Biochemist: The target is 3-oxoacyl-(ACP) reductase from Hyphomicrobiales: MAIVTGGARGIGFAIARKLSDDGAAVVIIDRDADALGSARMRIGADRPLLTAMADVSSAADMERVAAEALAAFGSIDVLCPNAAIFDSAPLDTMEEALWDRLMSVNLKGVFLAVKACLPAMKRQRYGRIVASSSITGNRTAIAGMAHYASTKAGINGFVRAAALELASFGISVNAVEPGHVMTEGAGPMYDAEFKAAVEAYIPLGRFASPADIAEAVTFLASERAGYITGQTLTVDGGLTLREYPAGYPKSTA

The starting minibinder is: MFEELKAILEKYKDSDDAAAVQKDYSALYRKMMKELKESGNYTDDNVHQVQQLIFTAVMQYENR

The predicted pose of the binder on its target:
Amino acid sequence: MAIVTGGARGIGFAIARKLSDDGAAVVIIDRDADALGSARMRIGADRPLLTAMADVSSAADMERVAAEALAAFGSIDVLCPNAAIFDSAPLDTMEEALWDRLMSVNLKGVFLAVKACLPAMKRQRYGRIVASSSITGNRTAIAGMAHYASTKAGINGFVRAAALELASFGISVNAVEPGHVMTEGAGPMYDAEFKAAVEAYIPLGRFASPADIAEAVTFLASERAGYITGQTLTVDGGLTLREYPAGYPKSTA
Amino acid sequence: MFEELKAILEKYKDSDDAAAVQKDYSALYRKMMKELKESGNYTDDNVHQVQQLIFTAVMQYENR
């Protein structure tokens, strides 16, 4: 049984779908009721699935959903904290309220999701926690994203500390660090020129799909990853490896 | 650029018109590339910065 936050679209939905295809009962958490309805339809009525509308920054909401998941499926084996919001602003005009909102959703939301699932995971003496981090703030930086980068760097710090604390309970804690992911909702927003220009900087020559990220997440969530804890895995097509920017690809000139 | 990104997000906050959103972000991208070239600042780092800010704004729109 797996819980995925921000699971109604994008990377979160790909994680939820992959876990369902692998035979898990899945609980999808999102704040968007229409997206939850669409996600249920896309998974299919014959799969064990619960959708829950919740705010990951609310302790009460996360406690409620963990209780609902236990009532429906009897255990909580996997937790994928994936919910996030995005923003960019110069430091000197960045509104404190937007800073606080990103911290509440992107970082506190990870903590609250884990905290809500721990009673069950500890009783089971089993758990797999795989958070969605980012290359931003951990491998690279972007001017104007200090708040977002702080939240994603904070996830990696949380992962290390939680992994040490929870290991004696048979609980592992890891993260993935996605690079540039082409989600279904974002794809129509890019023209071919922009897409090609971004792909020129990616060594594997393409945006990641949500499925590329989900493969890494579900491996870390699997029985086969039982000796991996406290780790953060970059899934970026090689984007962050270069010592110098290569510029446009030589092969497309 | 930040103000222009914010303006596009506000303009479309209640809209599902993907083609209109694409048109506005494409125009902004081309404007920023032109400005970088004219100012002598057309570097890999500055191009990457513009691309990332547009990518982030699109993700922000998707999750509105």
């Amino acid at each position: 049984m797996a819980i995925v936050t921000g699971g109604a679209r994008g990377i979160g939905f790909a994680i939820a779908r992959k876990l369902s295809d692998d035979g898990a009962a899945v609980v999808i958490i999102d704040r968007d009721a229409d997206a939850l309805g669409s996600a249920r339809m896309r998974i299919g009525a014959d799969r064990p699935l619960l959708t829950a509308m919740a705010d990951v920054s609310s302790a009460a909401d996360m406690e409620r959903v963990a209780a609902e998941a236990l009532a429906a499926f009897g255990s909580i084996d996997v937790l994928c904290p994936n919910a996030a919001i995005f923003d960019s602003a110069p430091l000197d005009t960045m509104e404190e309220a937007l800073w606080d909102r990103l911290m509440s959703v992107n970082l506190k939301g990870v903590f609250l999701a884990v905290k809500a699932c721990l009673p069950a995971m500890k009783r089971q003496r089993y758990g797999r926690i795989v958070a969605s981090s980012s290359i931003t703030g951990n491998r690279t930086a972007i001017a104007g994203m200090a708040h977002y980068a702080s939240t994603k760097a904070g996830i990696n710090g949380f992962v290390r500390a939680a992994a040490l604390e929870l290991a004696s309970f048979g609980i592992s804690v890891n993260a993935v660090e996605p690079g540039h992911v082409m989600t279904e909702g974002a794809g129509p927003m890019y023209d071919a020129e922009f897409k090609a220009a971004v792909e020129a900087y990616i060594p594997l020559g393409r945006f990641a799909s949500p499925a590329d990220i989900a493969e890494a997440v579900t491996f870390l969530a699997s029985e086969r990853a039982g000796y991996i804890t406290g780790q953060t895995l970059t899934v970026d097509g090689g984007l962050t490896l270069r010592e110098y920017p290569a510029g446009y690809p030589k092969s497309t000139a | 650029m930040f103000e222009e990104l914010k303006a596009i997000l506000e303009k479309y906050k209640d809209s599902d018109d993907a083609a209109a959103v694409q048109k506005d972000y494409s125009a902004l991208y081309r404007k920023m590339m032109k400005e970088l070239k004219e100012s002598g600042n057309y570097t890999d780092d500055n191009v990457h910065q513009v691309q990332q800010l547009i990518f982030t704004a699109v993700m922000q729109y998707e999750n509105r």

Structural biologist: Every structure and effect described here rests on a computed prediction, not a measurement.

Biochemist: In helix 2, the binder's Gln22 hydrogen-bonds to the target backbone at Pro188 and Tyr190, and lies against Met189, Tyr190 and Asp191. Is Q22M predicted to improve on the start?

Structural biologist: No, it's a step backward. The mutant cannot be placed reliably on the target, but methionine's inability to make those hydrogen bonds is a plausible cause.

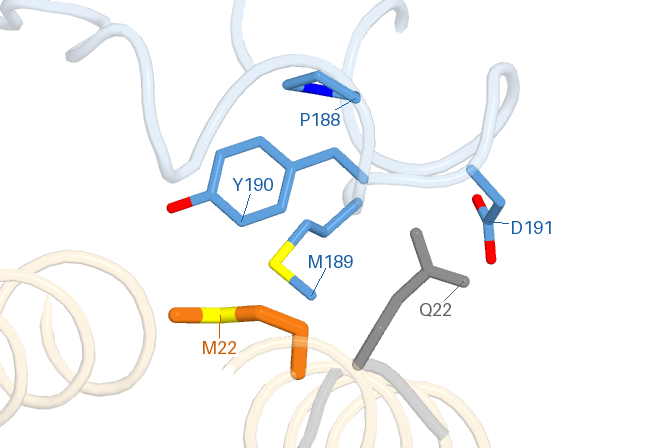
Q22M, with the old side chain gray, the new one orange, and target residues Pro188 to Asp191 blue. These views use one predicted model apiece and draw its polar contacts as dashes; the text follows the consensus of the predictions, so the two can differ.

Biochemist: In helix 3, the binder's Met59 rests on the target's Phe86. Does M59S favor or disfavor complex formation?

Structural biologist: It's predicted to disfavor it. The binder's position becomes uncertain; serine is probably too small and polar to cover that ring.

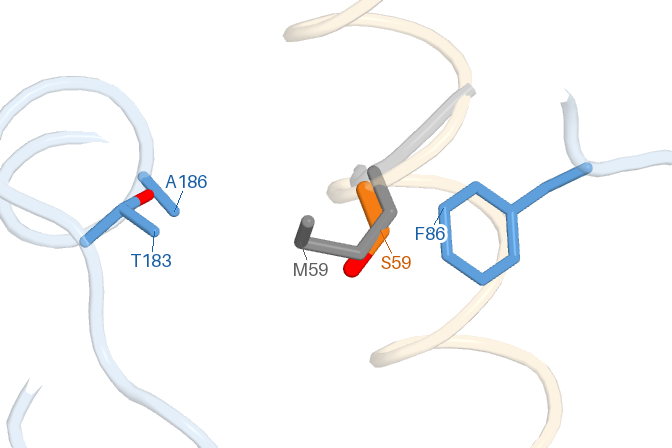
M59S beside target residues Phe86, Thr183 and Ala186.

Biochemist: The binder's Gln60 also touches the target's Phe86, hydrogen-bonding to its backbone and to Asp87. Is predicted binding better after Q60Y?

Structural biologist: It's far worse, and no trustworthy arrangement emerges. A bulky ring presumably cannot reproduce the amide's hydrogen bonds to this loop.

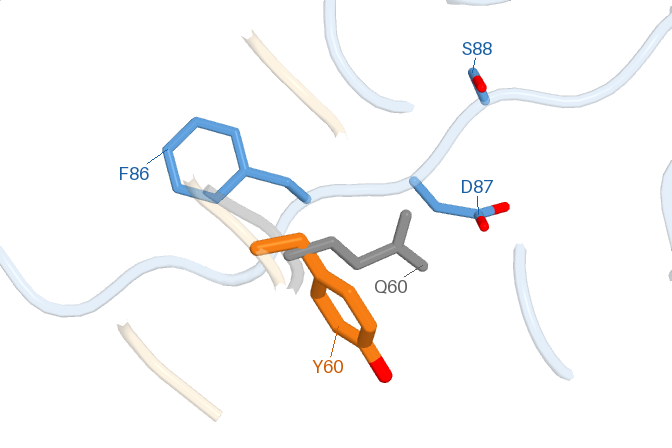
Q60Y laid onto the earlier design's pose, near target residues Phe86, Asp87 and Ser88.

Biochemist: The binder's Gln52 contacts the target's Ile142 and hydrogen-bonds to its His180. With Q52G, is binding predicted to drop?

Structural biologist: No, it's predicted to rise, making this mutant the incumbent, the design that further substitutions build on. Gly52 only grazes Ile142, which the binder's Gln49 now contacts, while its Phe55 loses the target's Tyr190. Perhaps glutamine crowds this spot, costing more than its hydrogen bond repays.

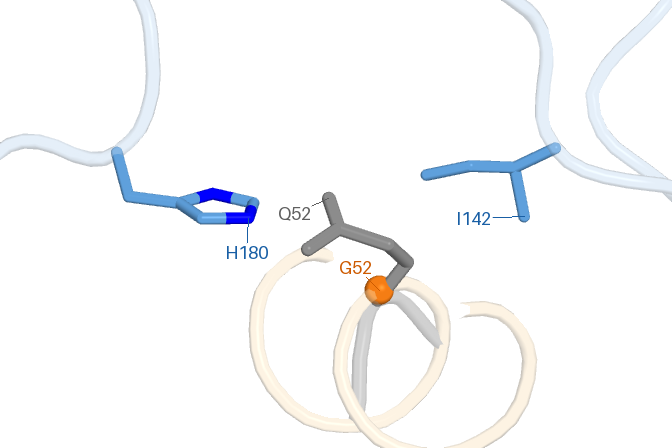
Q52G with target residues Ile142 and His180.

Biochemist: The binder's His48 has no persistent target contact. Is H48M predicted to improve on the incumbent?

Structural biologist: Yes, and it's carried forward. Met48 settles against the target's Tyr201 and Pro245, whose rings probably suit a flexible, nonpolar chain.

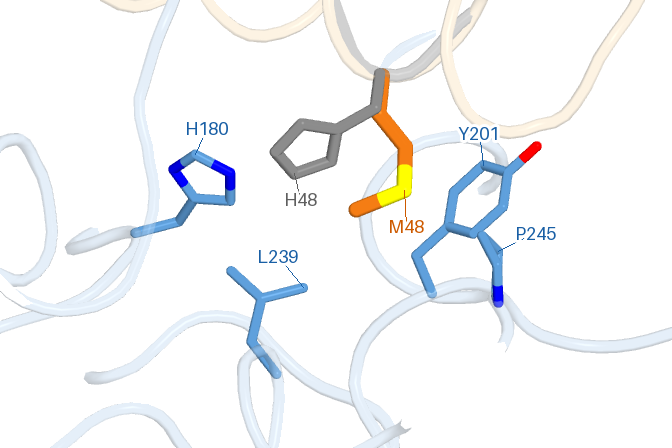
H48M among target residues His180, Tyr201, Leu239 and Pro245.

Biochemist: Back at the binder's Gln22, on the target's Pro188 to Asp191 stretch, is complex formation favored or disfavored by Q22R?

Structural biologist: Neither, in the prediction, so glutamine stays. Arginine keeps the packing and the Pro188 hydrogen bond but loses the one to Tyr190. Unlike methionine, it can donate to a backbone carbonyl, which may be what matters.

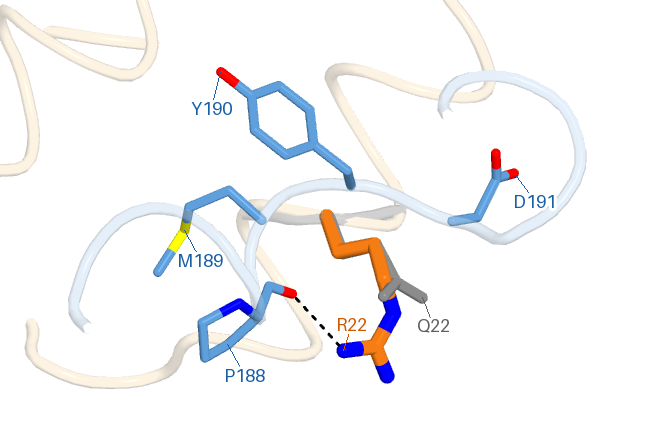
Q22R against target residues Pro188 to Asp191.

Biochemist: The binder's Tyr29, in helix 2, leans on the target's Phe194. Is modelled binding better after Y29W?

Structural biologist: It's about unchanged, so tyrosine remains. Tryptophan also reaches the target's Glu193 and Ala197, but covering more of that helix apparently adds little.

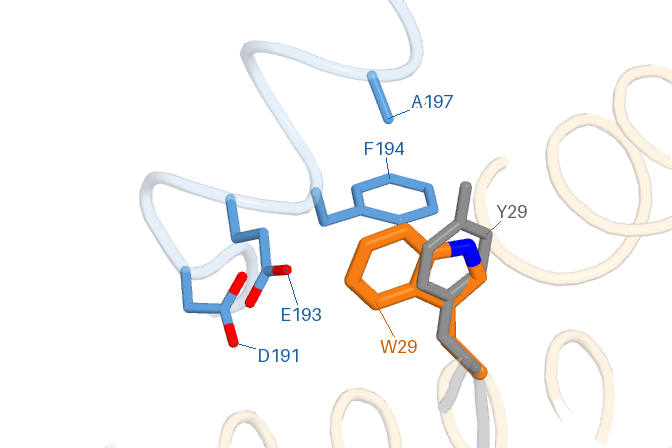
Y29W with target residues Glu193, Phe194 and Ala197.

Biochemist: The binder's Thr56 touches the target's Phe86 and Met145. Assuming T56A, is binding predicted to drop?

Structural biologist: No, it's predicted to stay level, and the incumbent stands. Alanine retains only Met145, suggesting that this position's contact with Phe86 is dispensable.

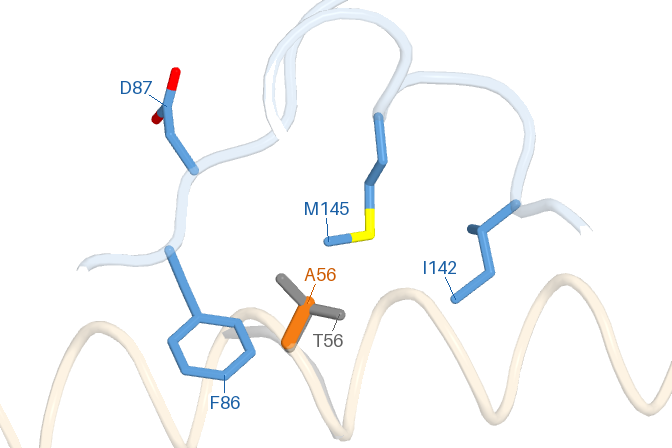
T56A near target residues Phe86, Ile142 and Met145.

Biochemist: The binder's Gln51 sits among the target's Phe194, Val198 and Tyr201, hydrogen-bonding to the Ala197 backbone. Is Q51R a predicted improvement?

Structural biologist: No, a large step backward. Arginine touches Phe194, Ala197 and Val198 but loses the hydrogen bond and Tyr201. The binder's Asp44 and Val47 also stop packing against Tyr201, although its Phe55 and Glu62 gain contacts. The longer, charged chain may shift how helix 3 sits.

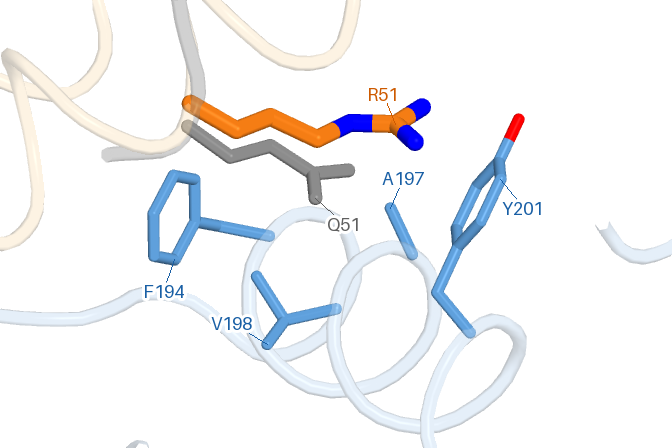
Q51R with target residues Phe194, Ala197, Val198 and Tyr201.

Biochemist: The binder's Arg30 forms salt bridges from helix 2 to the target's Asp191 and Glu193. Does R30K favor or disfavor the complex?

Structural biologist: Neither, by prediction, so arginine is retained. Lysine bridges only to Glu193; one charge pair seems sufficient at this acidic patch.

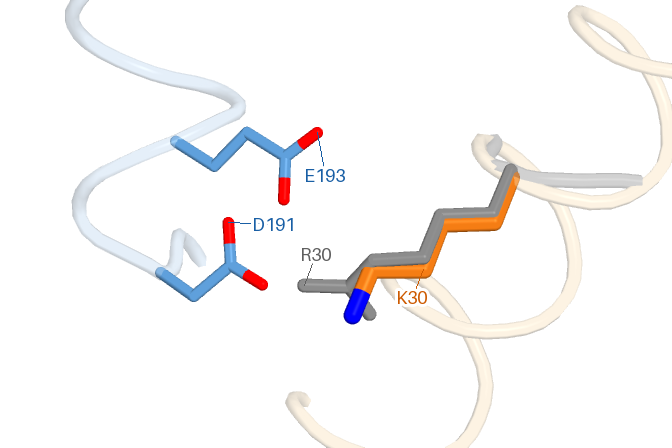
R30K beside target residues Asp191 and Glu193.

Biochemist: The binder's Asp45, in helix 3, just brushes the target's Pro245. Is binding expected to be better after D45L?

Structural biologist: It's much the same, so leucine isn't adopted. It finds no lasting contact, while the binder's Gln49 trades packing against the target's Ala143 for a hydrogen bond to the Ala141 backbone. Position 45 looks peripheral.

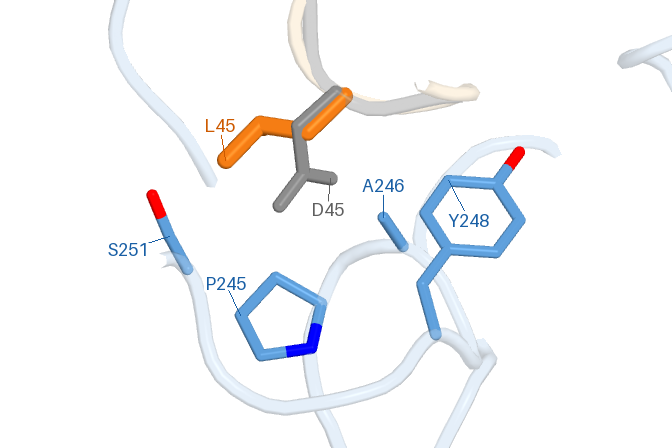
D45L with target residues Pro245, Ala246, Tyr248 and Ser251.

Biochemist: The binder's Gln60 still hydrogen-bonds to the target's Phe86 backbone and Asp87. With Q60V, is binding predicted to drop?

Structural biologist: Yes, it's predicted to drop. Valine touches Phe86 but makes neither bond, and new hydrogen bonds from the binder's Gln49 and Glu62 don't compensate. Together with tyrosine's result, this suggests the loop needs a polar partner.

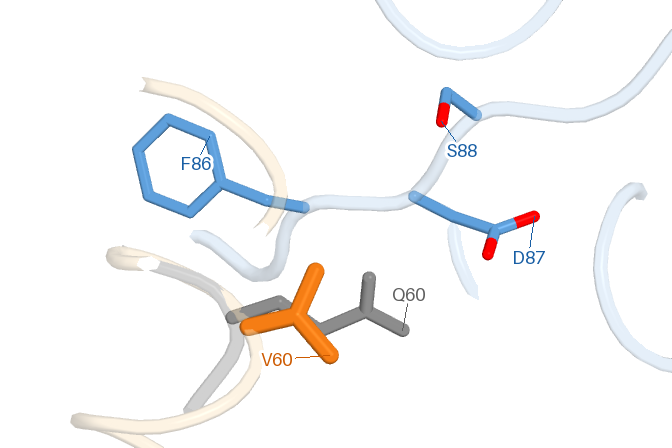
Q60V near target residues Phe86, Asp87 and Ser88.

Biochemist: The binder's Phe55 meets the target's His180 and Phe207. Is F55I predicted to improve on the incumbent?

Structural biologist: Yes, and this mutant takes over. Isoleucine keeps both contacts and adds the target's Tyr190, Phe194 and Val198. A compact, branched chain likely fits this largely hydrophobic hollow better than a flat ring.

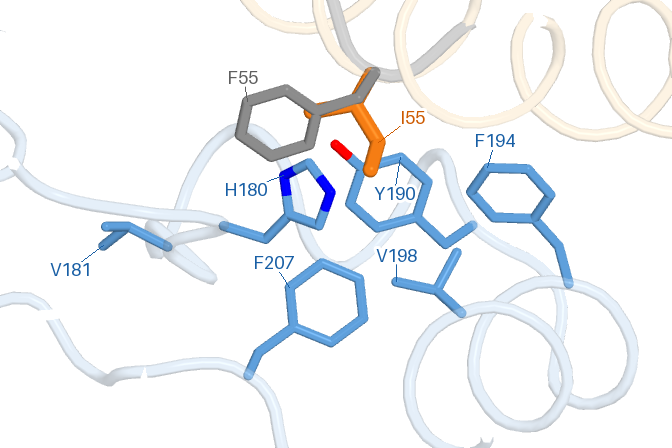
F55I among target residues His180, Tyr190, Phe194, Val198 and Phe207.

Biochemist: In this incumbent, Gln22 retains both hydrogen bonds to the target backbone. Does Q22R now favor or disfavor complex formation?

Structural biologist: Neither is predicted, and glutamine stays. Arginine again preserves the packing and the bond to the target's Pro188, which appears to be enough.

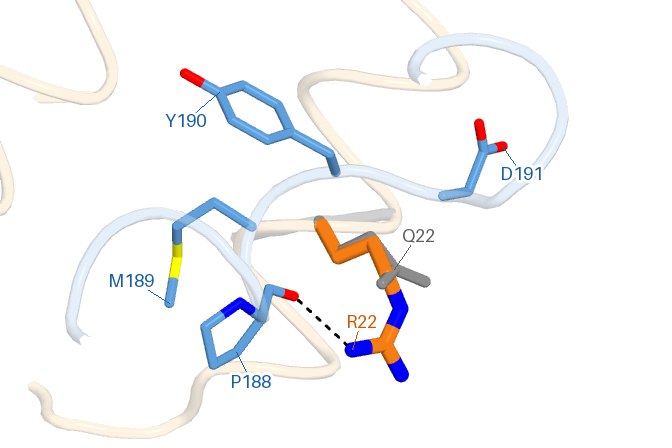
Q22R alongside target residues Pro188, Met189, Tyr190 and Asp191.

Biochemist: Near the end of helix 3, the binder's Glu62 hydrogen-bonds to the target's Thr183 and Gly185 backbone. Is predicted binding better after E62V?

Structural biologist: It's roughly unchanged, so the incumbent holds. Valine touches Gly185 without either bond. Those bonds may gain little over hydrogen bonds to water.

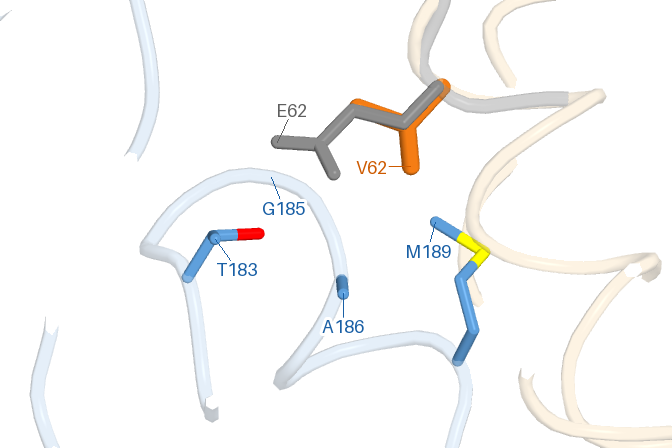
E62V with target residues Thr183, Gly185 and Ala186.

Biochemist: The binder's Ile54 lies against the target's Phe194. Assuming I54W, is binding predicted to drop?

Structural biologist: Yes, a drop is predicted. Tryptophan still meets Phe194, and the binder's Leu53 gains the target's Met145, so the contacts don't explain it. Excess bulk is one possibility.

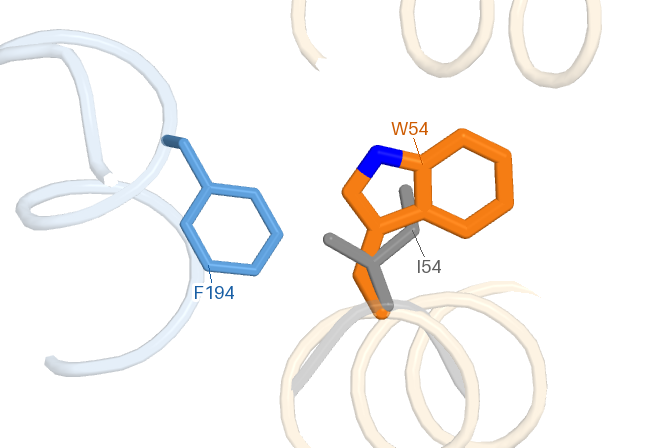
I54W beside target residue Phe194.

Biochemist: Which design ranks highest overall?

Structural biologist: H48M+Q52G+F55I, predicted to bind far better than the start: MFEELKAILEKYKDSDDAAAVQKDYSALYRKMMKELKESGNYTDDNVMQVQGLIITAVMQYENR

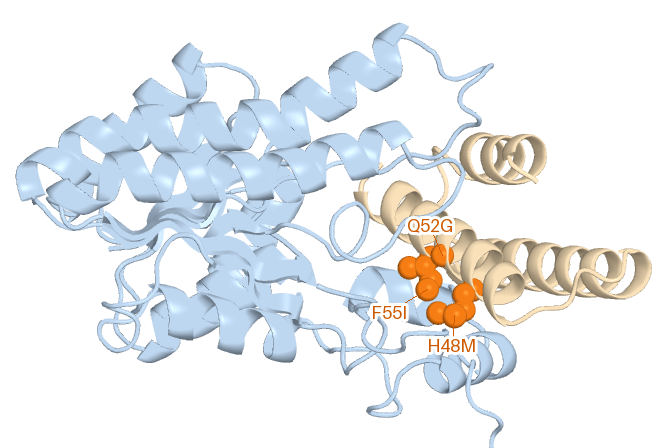
The final complex, with the target pale blue, the binder pale orange and the H48M+Q52G+F55I positions as orange spheres.

Biochemist: What does this target want from a binder?

Structural biologist: The predictions favor well-fitted nonpolar side chains along binder helix 3: Met48 against the target's Tyr201 and Pro245, Ile54 and Ile55 around its Phe194, and Met59 on its Phe86. At binder position 52, glycine is preferred to glutamine.

They also favor hydrogen-bond donors facing the target backbone: glutamine at binder positions 51 and 60, and glutamine or arginine at 22. Either arginine or lysine serves at 30, and positions 29, 45, 56 and 62 tolerate the substitutions tried.

They argue against methionine at binder position 22, arginine at 51, tryptophan at 54, serine at 59, and valine or tyrosine at 60, with the largest predicted losses coming from Q51R and Q60Y.